A nanobody against an archaeal WYL domain protein

The starting design was a nanobody of 113 residues, set against a WYL domain-containing protein from Candidatus Nitrososphaera evergladensis. The target sequence may represent just one domain of that protein.

Target: MAYVYHSIDEIIRAAIVSKNIIEFSYHNHDRIAEPHVYGIHNGRKQLLVYQIGGQSSSGNIPGWRRVNVDEMTSARITTQTFAGPRHYPSGQHGSFDEILAVVTYRDEIAE

Starting design: QVQLQESGGGLVQPGGSLRLSCAASGTTSSLLLMGWYRQAPGKERELVASILLGGLTKYAESVEGRFTISRDNVKNTLYLQMNSLKPEDTAMYYCRDMVTQSWGQGTQVTVSS

The two are predicted to dock like this:
Amino acid sequence: MAYVYHSIDEIIRAAIVSKNIIEFSYHNHDRIAEPHVYGIHNGRKQLLVYQIGGQSSSGNIPGWRRVNVDEMTSARITTQTFAGPRHYPSGQHGSFDEILAVVTYRDEIAE
Amino acid sequence: QVQLQESGGGLVQPGGSLRLSCAASGTTSSLLLMGWYRQAPGKERELVASILLGGLTKYAESVEGRFTISRDNVKNTLYLQMNSLKPEDTAMYYCRDMVTQSWGQGTQVTVSS
Repeated sequence: MAYVYHSIDEIIRAAIVSKNIIEFSYHNHDRIAEPHVYGIHNGRKQLLVYQIGGQSSSGNIPGWRRVNVDEMTSARITTQTFAGPRHYPSGQHGSFDEILAVVTYRDEIAE
Repeated sequence: QVQLQESGGGLVQPGGSLRLSCAASGTTSSLLLMGWYRQAPGKERELVASILLGGLTKYAESVEGRFTISRDNVKNTLYLQMNSLKPEDTAMYYCRDMVTQSWGQGTQVTVSS
């Protein structure tokens, strides 16, 4: 097997482009989520996800979560897909200083 | 950065088959998400098929069941097996690294009686 480790950055970008559900561990919970907006805020890489499964100690599932990318572990792309952008996330979606990738209805990265 | 070169296009009769190849260079790593696109005269470029490194594939409805995308991670090469070709498959076919958004230069497929 020619096994190649991919960075979390590559995994997130690929999942956003292909609109695949991701699984990852975050703050000791396993999460199943749609990756929507990948960006930088206050010098940290963050991902806005719509969590559809797994566990969370804060908020309802399904629901929007903003996670620090450097705290995500065991990230992988699943076989499940999602349709694309949701109409309006619940609130403070626009607080990224820089956008790195945003999901679109087409299979490409929007900025 | 990554460089993509397609090959294997040509002229084929309806019902025939072709196998396209796309060699990737400029990197030693296998690419995470690759795809084939096509552009027919007067139309926008459209995604035909994509494949994740782990083998998960997607197909346009118009080619599902007839085309098969695959990859050889040792050779860093992407393939498109096209069976049961129809005149409407006539197009320039492009390989793409969908993470970096790099394009190949294209290979022409013409399906004509």

All structures were predictions, and every effect on binding was computed from them rather than measured. Residues are numbered sequentially along each chain, not by an antibody scheme.

The nanobody lay across a helix near the target's N-terminus. In its CDR1, Leu32 packed against the target's His6, Glu10, Ile11 and Ala14, Leu33 covered Ala14 and Val17, and the backbone of Ser30 formed a hydrogen bond with His6. From CDR3, Met98 met the target's Val17, and Val99 met Arg13 and Ala14. The CDR2 residues Leu52, Leu53 and Leu56 rested on the target's Ile77, His6 and Thr79, respectively, while Lys58 reached Ser18 and Asp107. The framework faced the target's C-terminal tail, with Tyr37 and Leu47 at Asp107 and Glu44 paired with Arg106.

The first variant carried Q101E, in CDR3, where the glutamine had only grazed the target's Ile109. The swap rendered the binder no more or less sticky in the prediction. The glutamate found no lasting partner, and the salt bridge from the binder's Glu44 to the target's Arg106 disappeared. Neither contact seemed to matter much, and the starting design remained the running best.

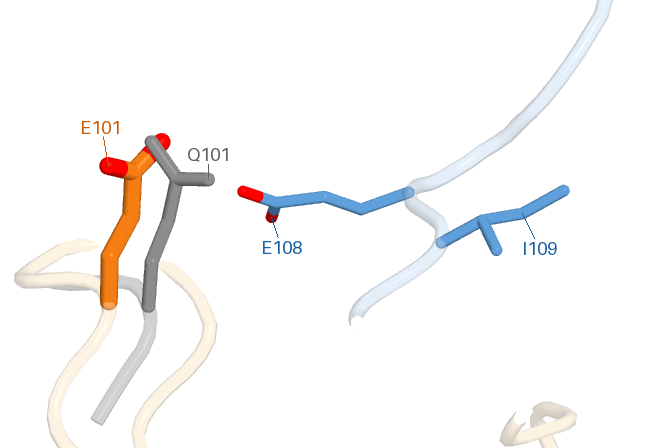
Q101E near the target's Glu108 and Ile109, with the old side chain in gray, the new one in orange and target residues in blue. The close-ups each come from a single predicted structure, whose polar contacts are dashed; the description keeps to bonds found in a majority of the models.

The binder was next changed by L33I, at the CDR1 leucine covering Ala14 and Val17 of the target helix. What followed was a large predicted impairment, and the swap was dropped. The complex could no longer be modelled with confidence. Isoleucine is as hydrophobic as leucine but branches closer to the backbone, so the result suggested a site sensitive to shape.

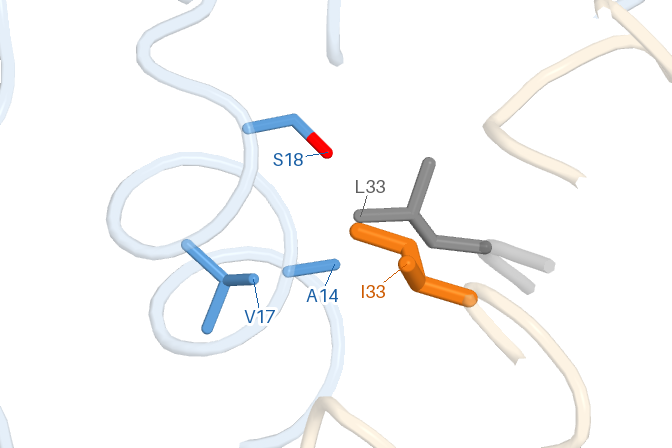
L33I beside the target's Ala14, Val17 and Ser18.

One variant combined S30G with L52W. The binder's Ser30 had bonded to the target's His6 through its backbone, and Leu52 had packed on Ile77. The computed verdict was strongly detrimental, and neither swap was kept. No reliable arrangement of the two proteins emerged. Tryptophan may have been too bulky for the space beside Ile77, or glycine may have loosened CDR1, but the effects could not be separated.

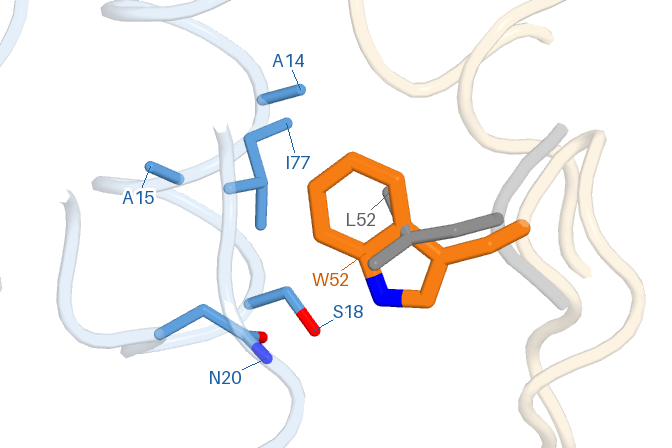
L52W among the target's Ala14, Ala15, Ser18, Asn20 and Ile77.

L32G and L53R were also made together, replacing the CDR1 leucine that lay against the target's His6, Glu10, Ile11 and Ala14 and the CDR2 leucine that leaned on His6. The probable effect on binding was a plain impairment, and the pair was set aside. The binder's position became uncertain. Glycine removed a broadly engaged side chain and arginine put a charge where a nonpolar group had been, so either could have contributed.

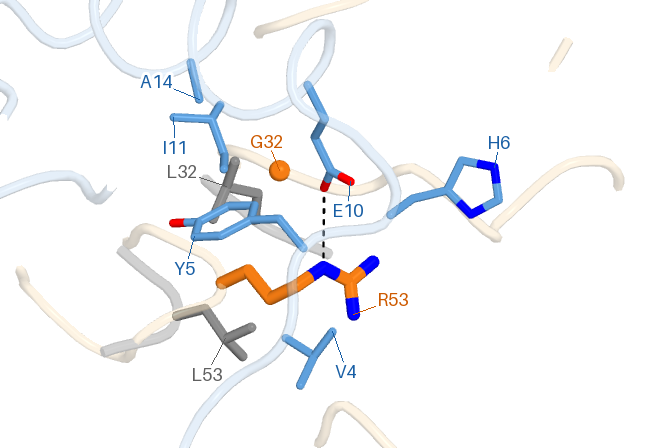
L32G and L53R with the target's Val4, Tyr5, His6, Glu10, Ile11 and Ala14.

K58E reversed the charge of the CDR2 lysine, which had formed a salt bridge with the target's Asp107 and a hydrogen bond to the backbone of Ser18. In the prediction it appeared to impair binding severely, and it was discarded. No dependable model of the complex was obtained. A glutamate would be expected to repel Asp107, and it could not donate a hydrogen bond to a backbone carbonyl.

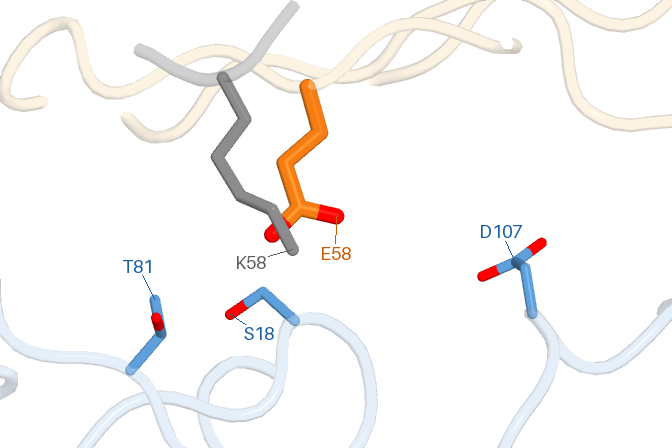
K58E near the target's Ser18, Thr81 and Asp107.

K58H placed histidine at the same link to the target's Ser18 and Asp107. This rendered the modelled binder far less sticky, so lysine stayed. Again the binder had no well-defined placement. Histidine is shorter than lysine and mostly uncharged at neutral pH. Taken with the glutamate result, this implied that avoiding repulsion was not enough, and that the starting design relied on lysine's reach, its positive charge or both.

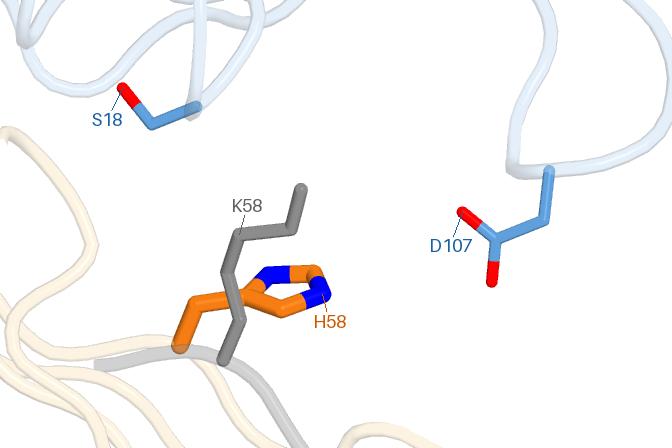
K58H with the target's Ser18 and Asp107.

The swap S30T added a methyl group to the CDR1 serine whose backbone bonded to the target's His6. No net effect on binding was predicted, and the running best was unchanged. Threonine made the same hydrogen bond, as was reasonable for a contact belonging to the main chain.

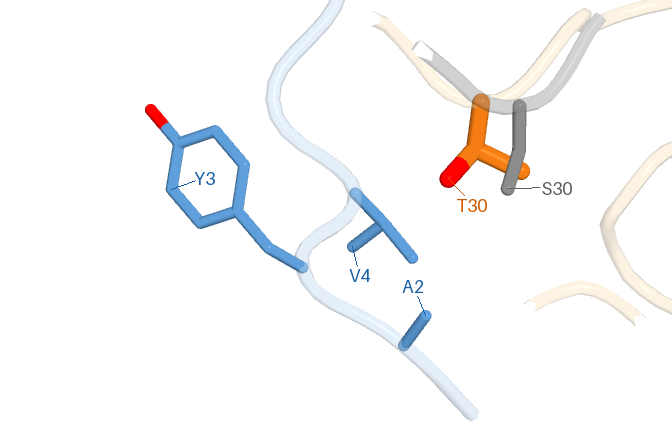
S30T beside the target's Ala2, Tyr3 and Val4.

L31T altered the neighbouring leucine, which had only brushed the target's His6. The computed verdict was inconsequential, and the swap was not carried forward. Threonine made no persistent contact. The leucine had apparently contributed little, although it sat in the same loop as more closely packed residues.

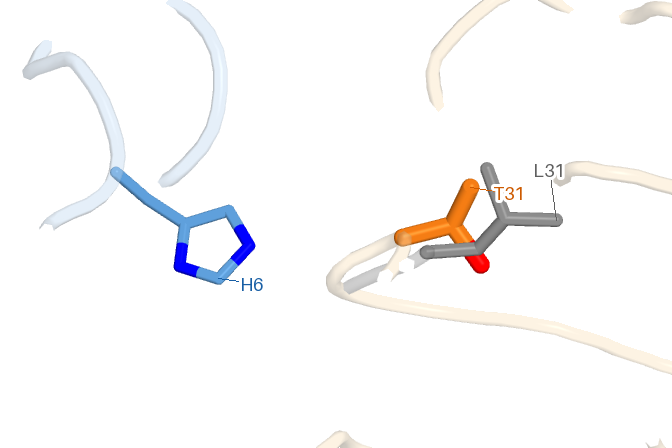
L31T near the target's His6.

L33F put an aromatic ring in place of the binder's leucine over the target's Ala14 and Val17. The prediction pointed to a severe impairment, and leucine was retained. The model offered no trustworthy pose. Since both a larger side chain and an isomer had fared badly here, the helix surface probably called for leucine's particular shape as well as its hydrophobicity.

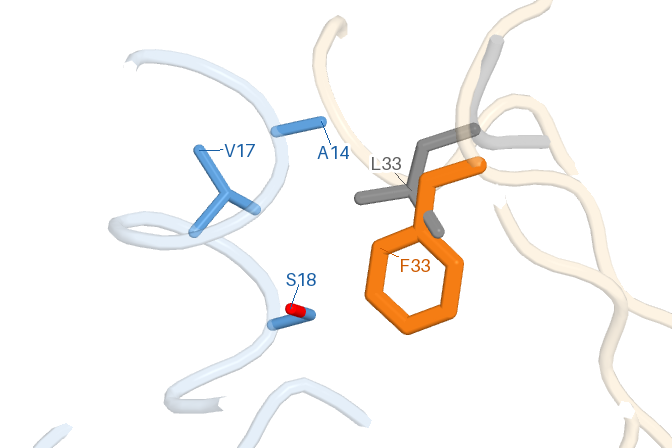
L33F against the target's Ala14, Val17 and Ser18.

G54P changed a CDR2 glycine that had no regular contact with the target. It appeared to improve predicted binding, and this variant became the running best. The proline made no regular contact either, and the bridge between the binder's Glu44 and the target's Arg106 was lost, so the contacts did not explain the gain. Proline restricts the backbone and may have steadied the loop in a useful conformation.

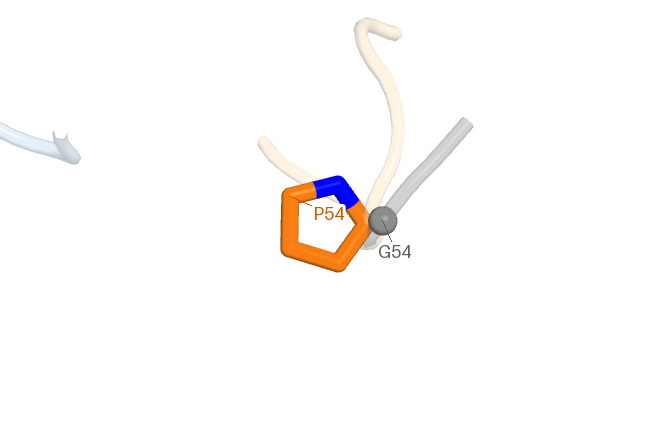
G54P, with no target residue close enough to be drawn.

On this new background, L32S replaced the CDR1 leucine lying against the target's His6, Glu10, Ile11 and Ala14. It rendered the binder much less sticky in the prediction and was not kept. The complex lost any convincing arrangement. A small polar side chain presumably left the nonpolar surface around Ile11 and Ala14 uncovered, a reading consistent with the earlier variant containing glycine here.

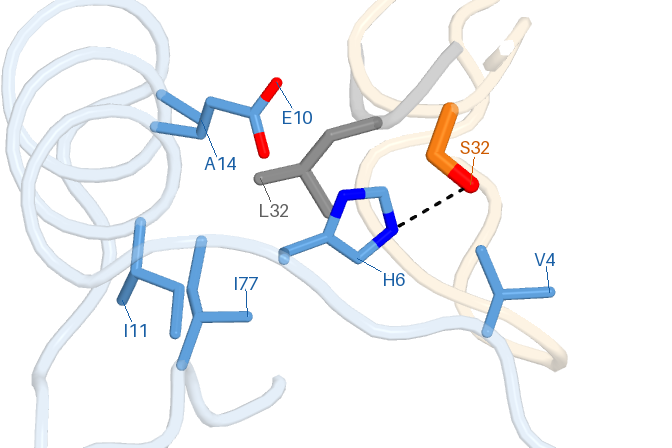
L32S with the target's Val4, His6, Glu10, Ile11, Ala14 and Ile77.

The running best was then changed by L52P, at the CDR2 residue packed on the target's Ile77. A large impairment of computed binding followed, and the swap was rejected. The binder could not be placed reliably. Proline may have fallen short of Ile77 or distorted the start of the loop. Together with the tryptophan-containing variant, this suggested little freedom in size or shape at this position.

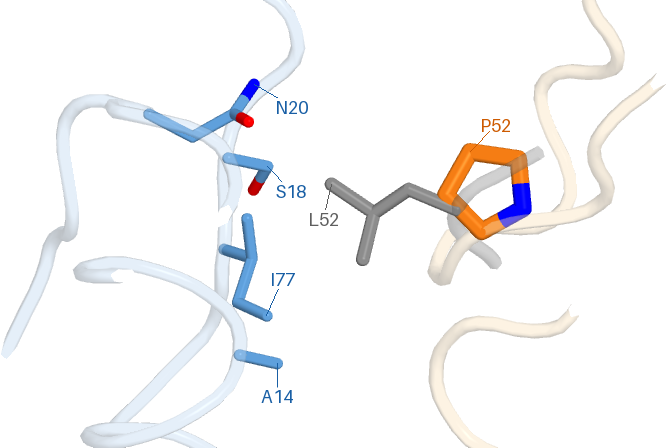
L52P near the target's Ala14, Ser18, Asn20 and Ile77.

L32I offered an isomer in place of the binder's leucine at the target's His6, Glu10, Ile11 and Ala14. The predicted verdict was neutral, and the running best stood. Isoleucine still packed on His6, Ile11 and Ala14, though no longer on Glu10. Position 32 thus seemed to need hydrophobic bulk while tolerating a change in branching that position 33 had not.

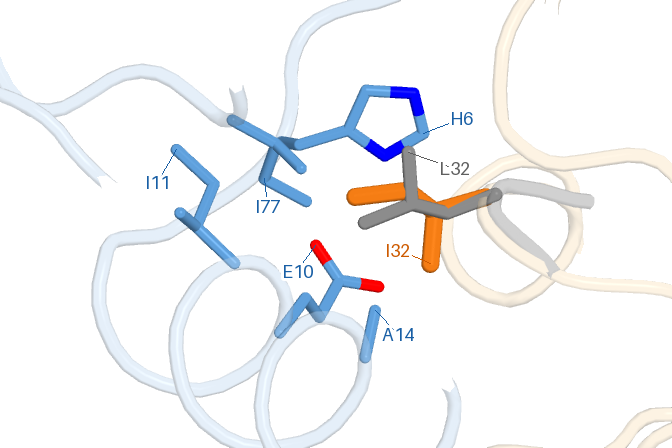
L32I among the target's His6, Glu10, Ile11, Ala14 and Ile77.

Another variant paired L53S with R96V. In the running best, Leu53 of CDR2 made only glancing contact with the target's His6, while Arg96 of CDR3 formed a salt bridge with Glu111. The model indicated a probable improvement, and both swaps were carried forward. Serine still just reached His6, and valine had no stable target contact. The salt bridge was evidently dispensable in this setting, but the contacts gave no reason for the gain, and neither swap could be credited alone.

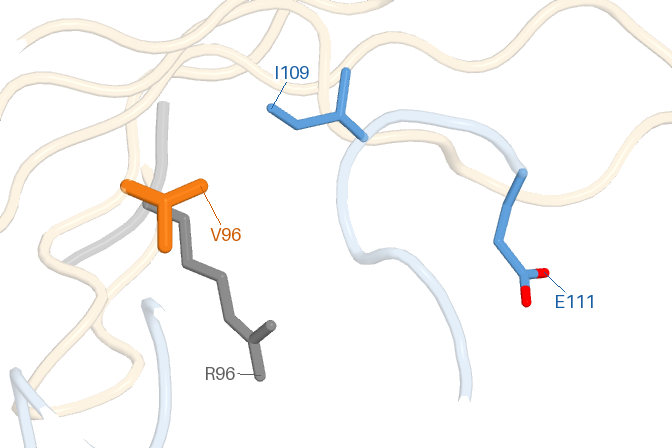
R96V near the target's Ile109 and Glu111.

S29L enlarged a CDR1 residue that had lightly touched the target's Val4. It appeared to strengthen predicted binding and joined the running best. The leucine itself held no steady contact with the target, but the binder's Val99, in CDR3, now packed on Glu10. The benefit was therefore probably indirect, perhaps arising from a shift in how the loops sat on the helix.

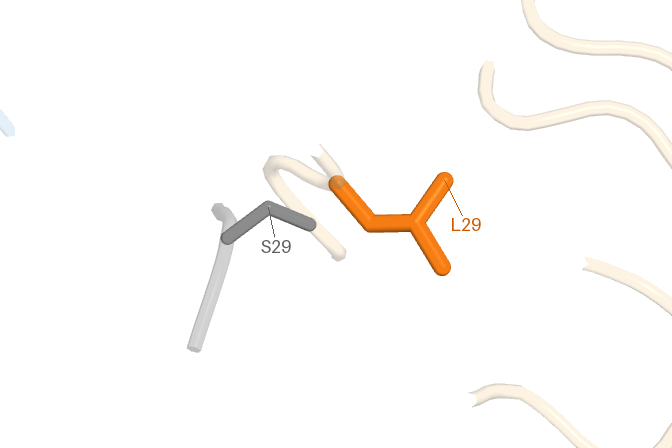
S29L, with the old binder laid onto the new pose and no target residue close enough to be drawn.

S30A and L56I were introduced together. By this stage the binder's Ser30 packed against the target's Glu10 and formed a hydrogen bond with it, while Leu56 rested on Thr79. The pair rendered the binder far less sticky in the prediction and was not adopted. Alanine scarcely reached Glu10, and the binder's Val99 lost its packing there too. Isoleucine kept the Thr79 contact, and the binder's Leu32 gained packing on Ile11. Removal of the serine hydroxyl was a plausible cause, though a contribution from L56I could not be excluded.

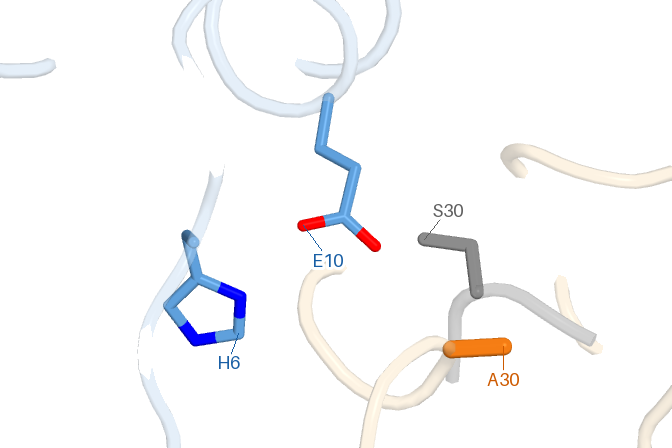
S30A beside the target's His6 and Glu10.

The best design overall carried S29L, L53S, G54P and R96V. Its predicted binding was far better than that of the start, although the interface was modelled with only moderate confidence.

Final design: QVQLQESGGGLVQPGGSLRLSCAASGTTLSLLLMGWYRQAPGKERELVASILSPGLTKYAESVEGRFTISRDNVKNTLYLQMNSLKPEDTAMYYCVDMVTQSWGQGTQVTVSS

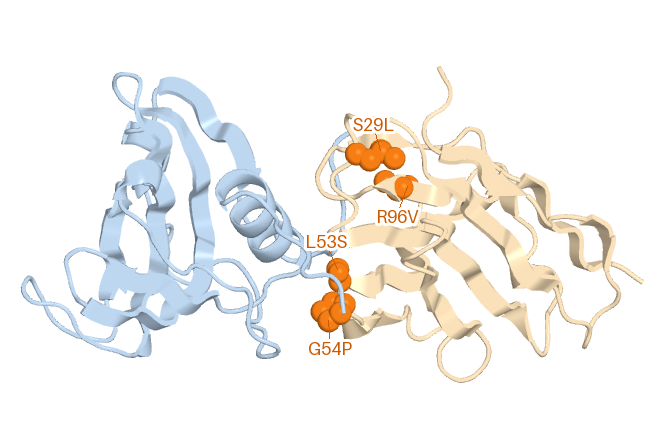
The whole final complex, with the target in pale blue, the binder in pale orange and the side chains that differ from the start as orange spheres.

The predictions favored a binder that covered the target helix with well-fitted aliphatic side chains. Binder position 33 needed leucine over Ala14, Val17 and Ser18, whereas position 32 accepted leucine or isoleucine by His6 and Ala14. The binder's Met98 and Val99 completed the cover, and its Leu52 and Leu56 lay on the target's Ile77 and Thr79. Serine at binder position 30 supplied a hydrogen bond to the target's Glu10 and seemed worth keeping.

Along the target's acidic tail, the final binder placed Tyr37 and Leu47 at Asp107, Tyr37, Met98 and Gln101 on Ile109, and Arg45 in a salt bridge with Glu111. Lysine was strongly favored at position 58 in the starting design, although it was not among the final model's main contacts. The swaps to avoid were isoleucine or phenylalanine at 33, a small polar residue at 32, proline at 52, and glutamate or histidine at 58. The predicted gains came from preserving the hydrophobic centre and changing loop residues around it, at positions where the new side chains made little or no contact with the target.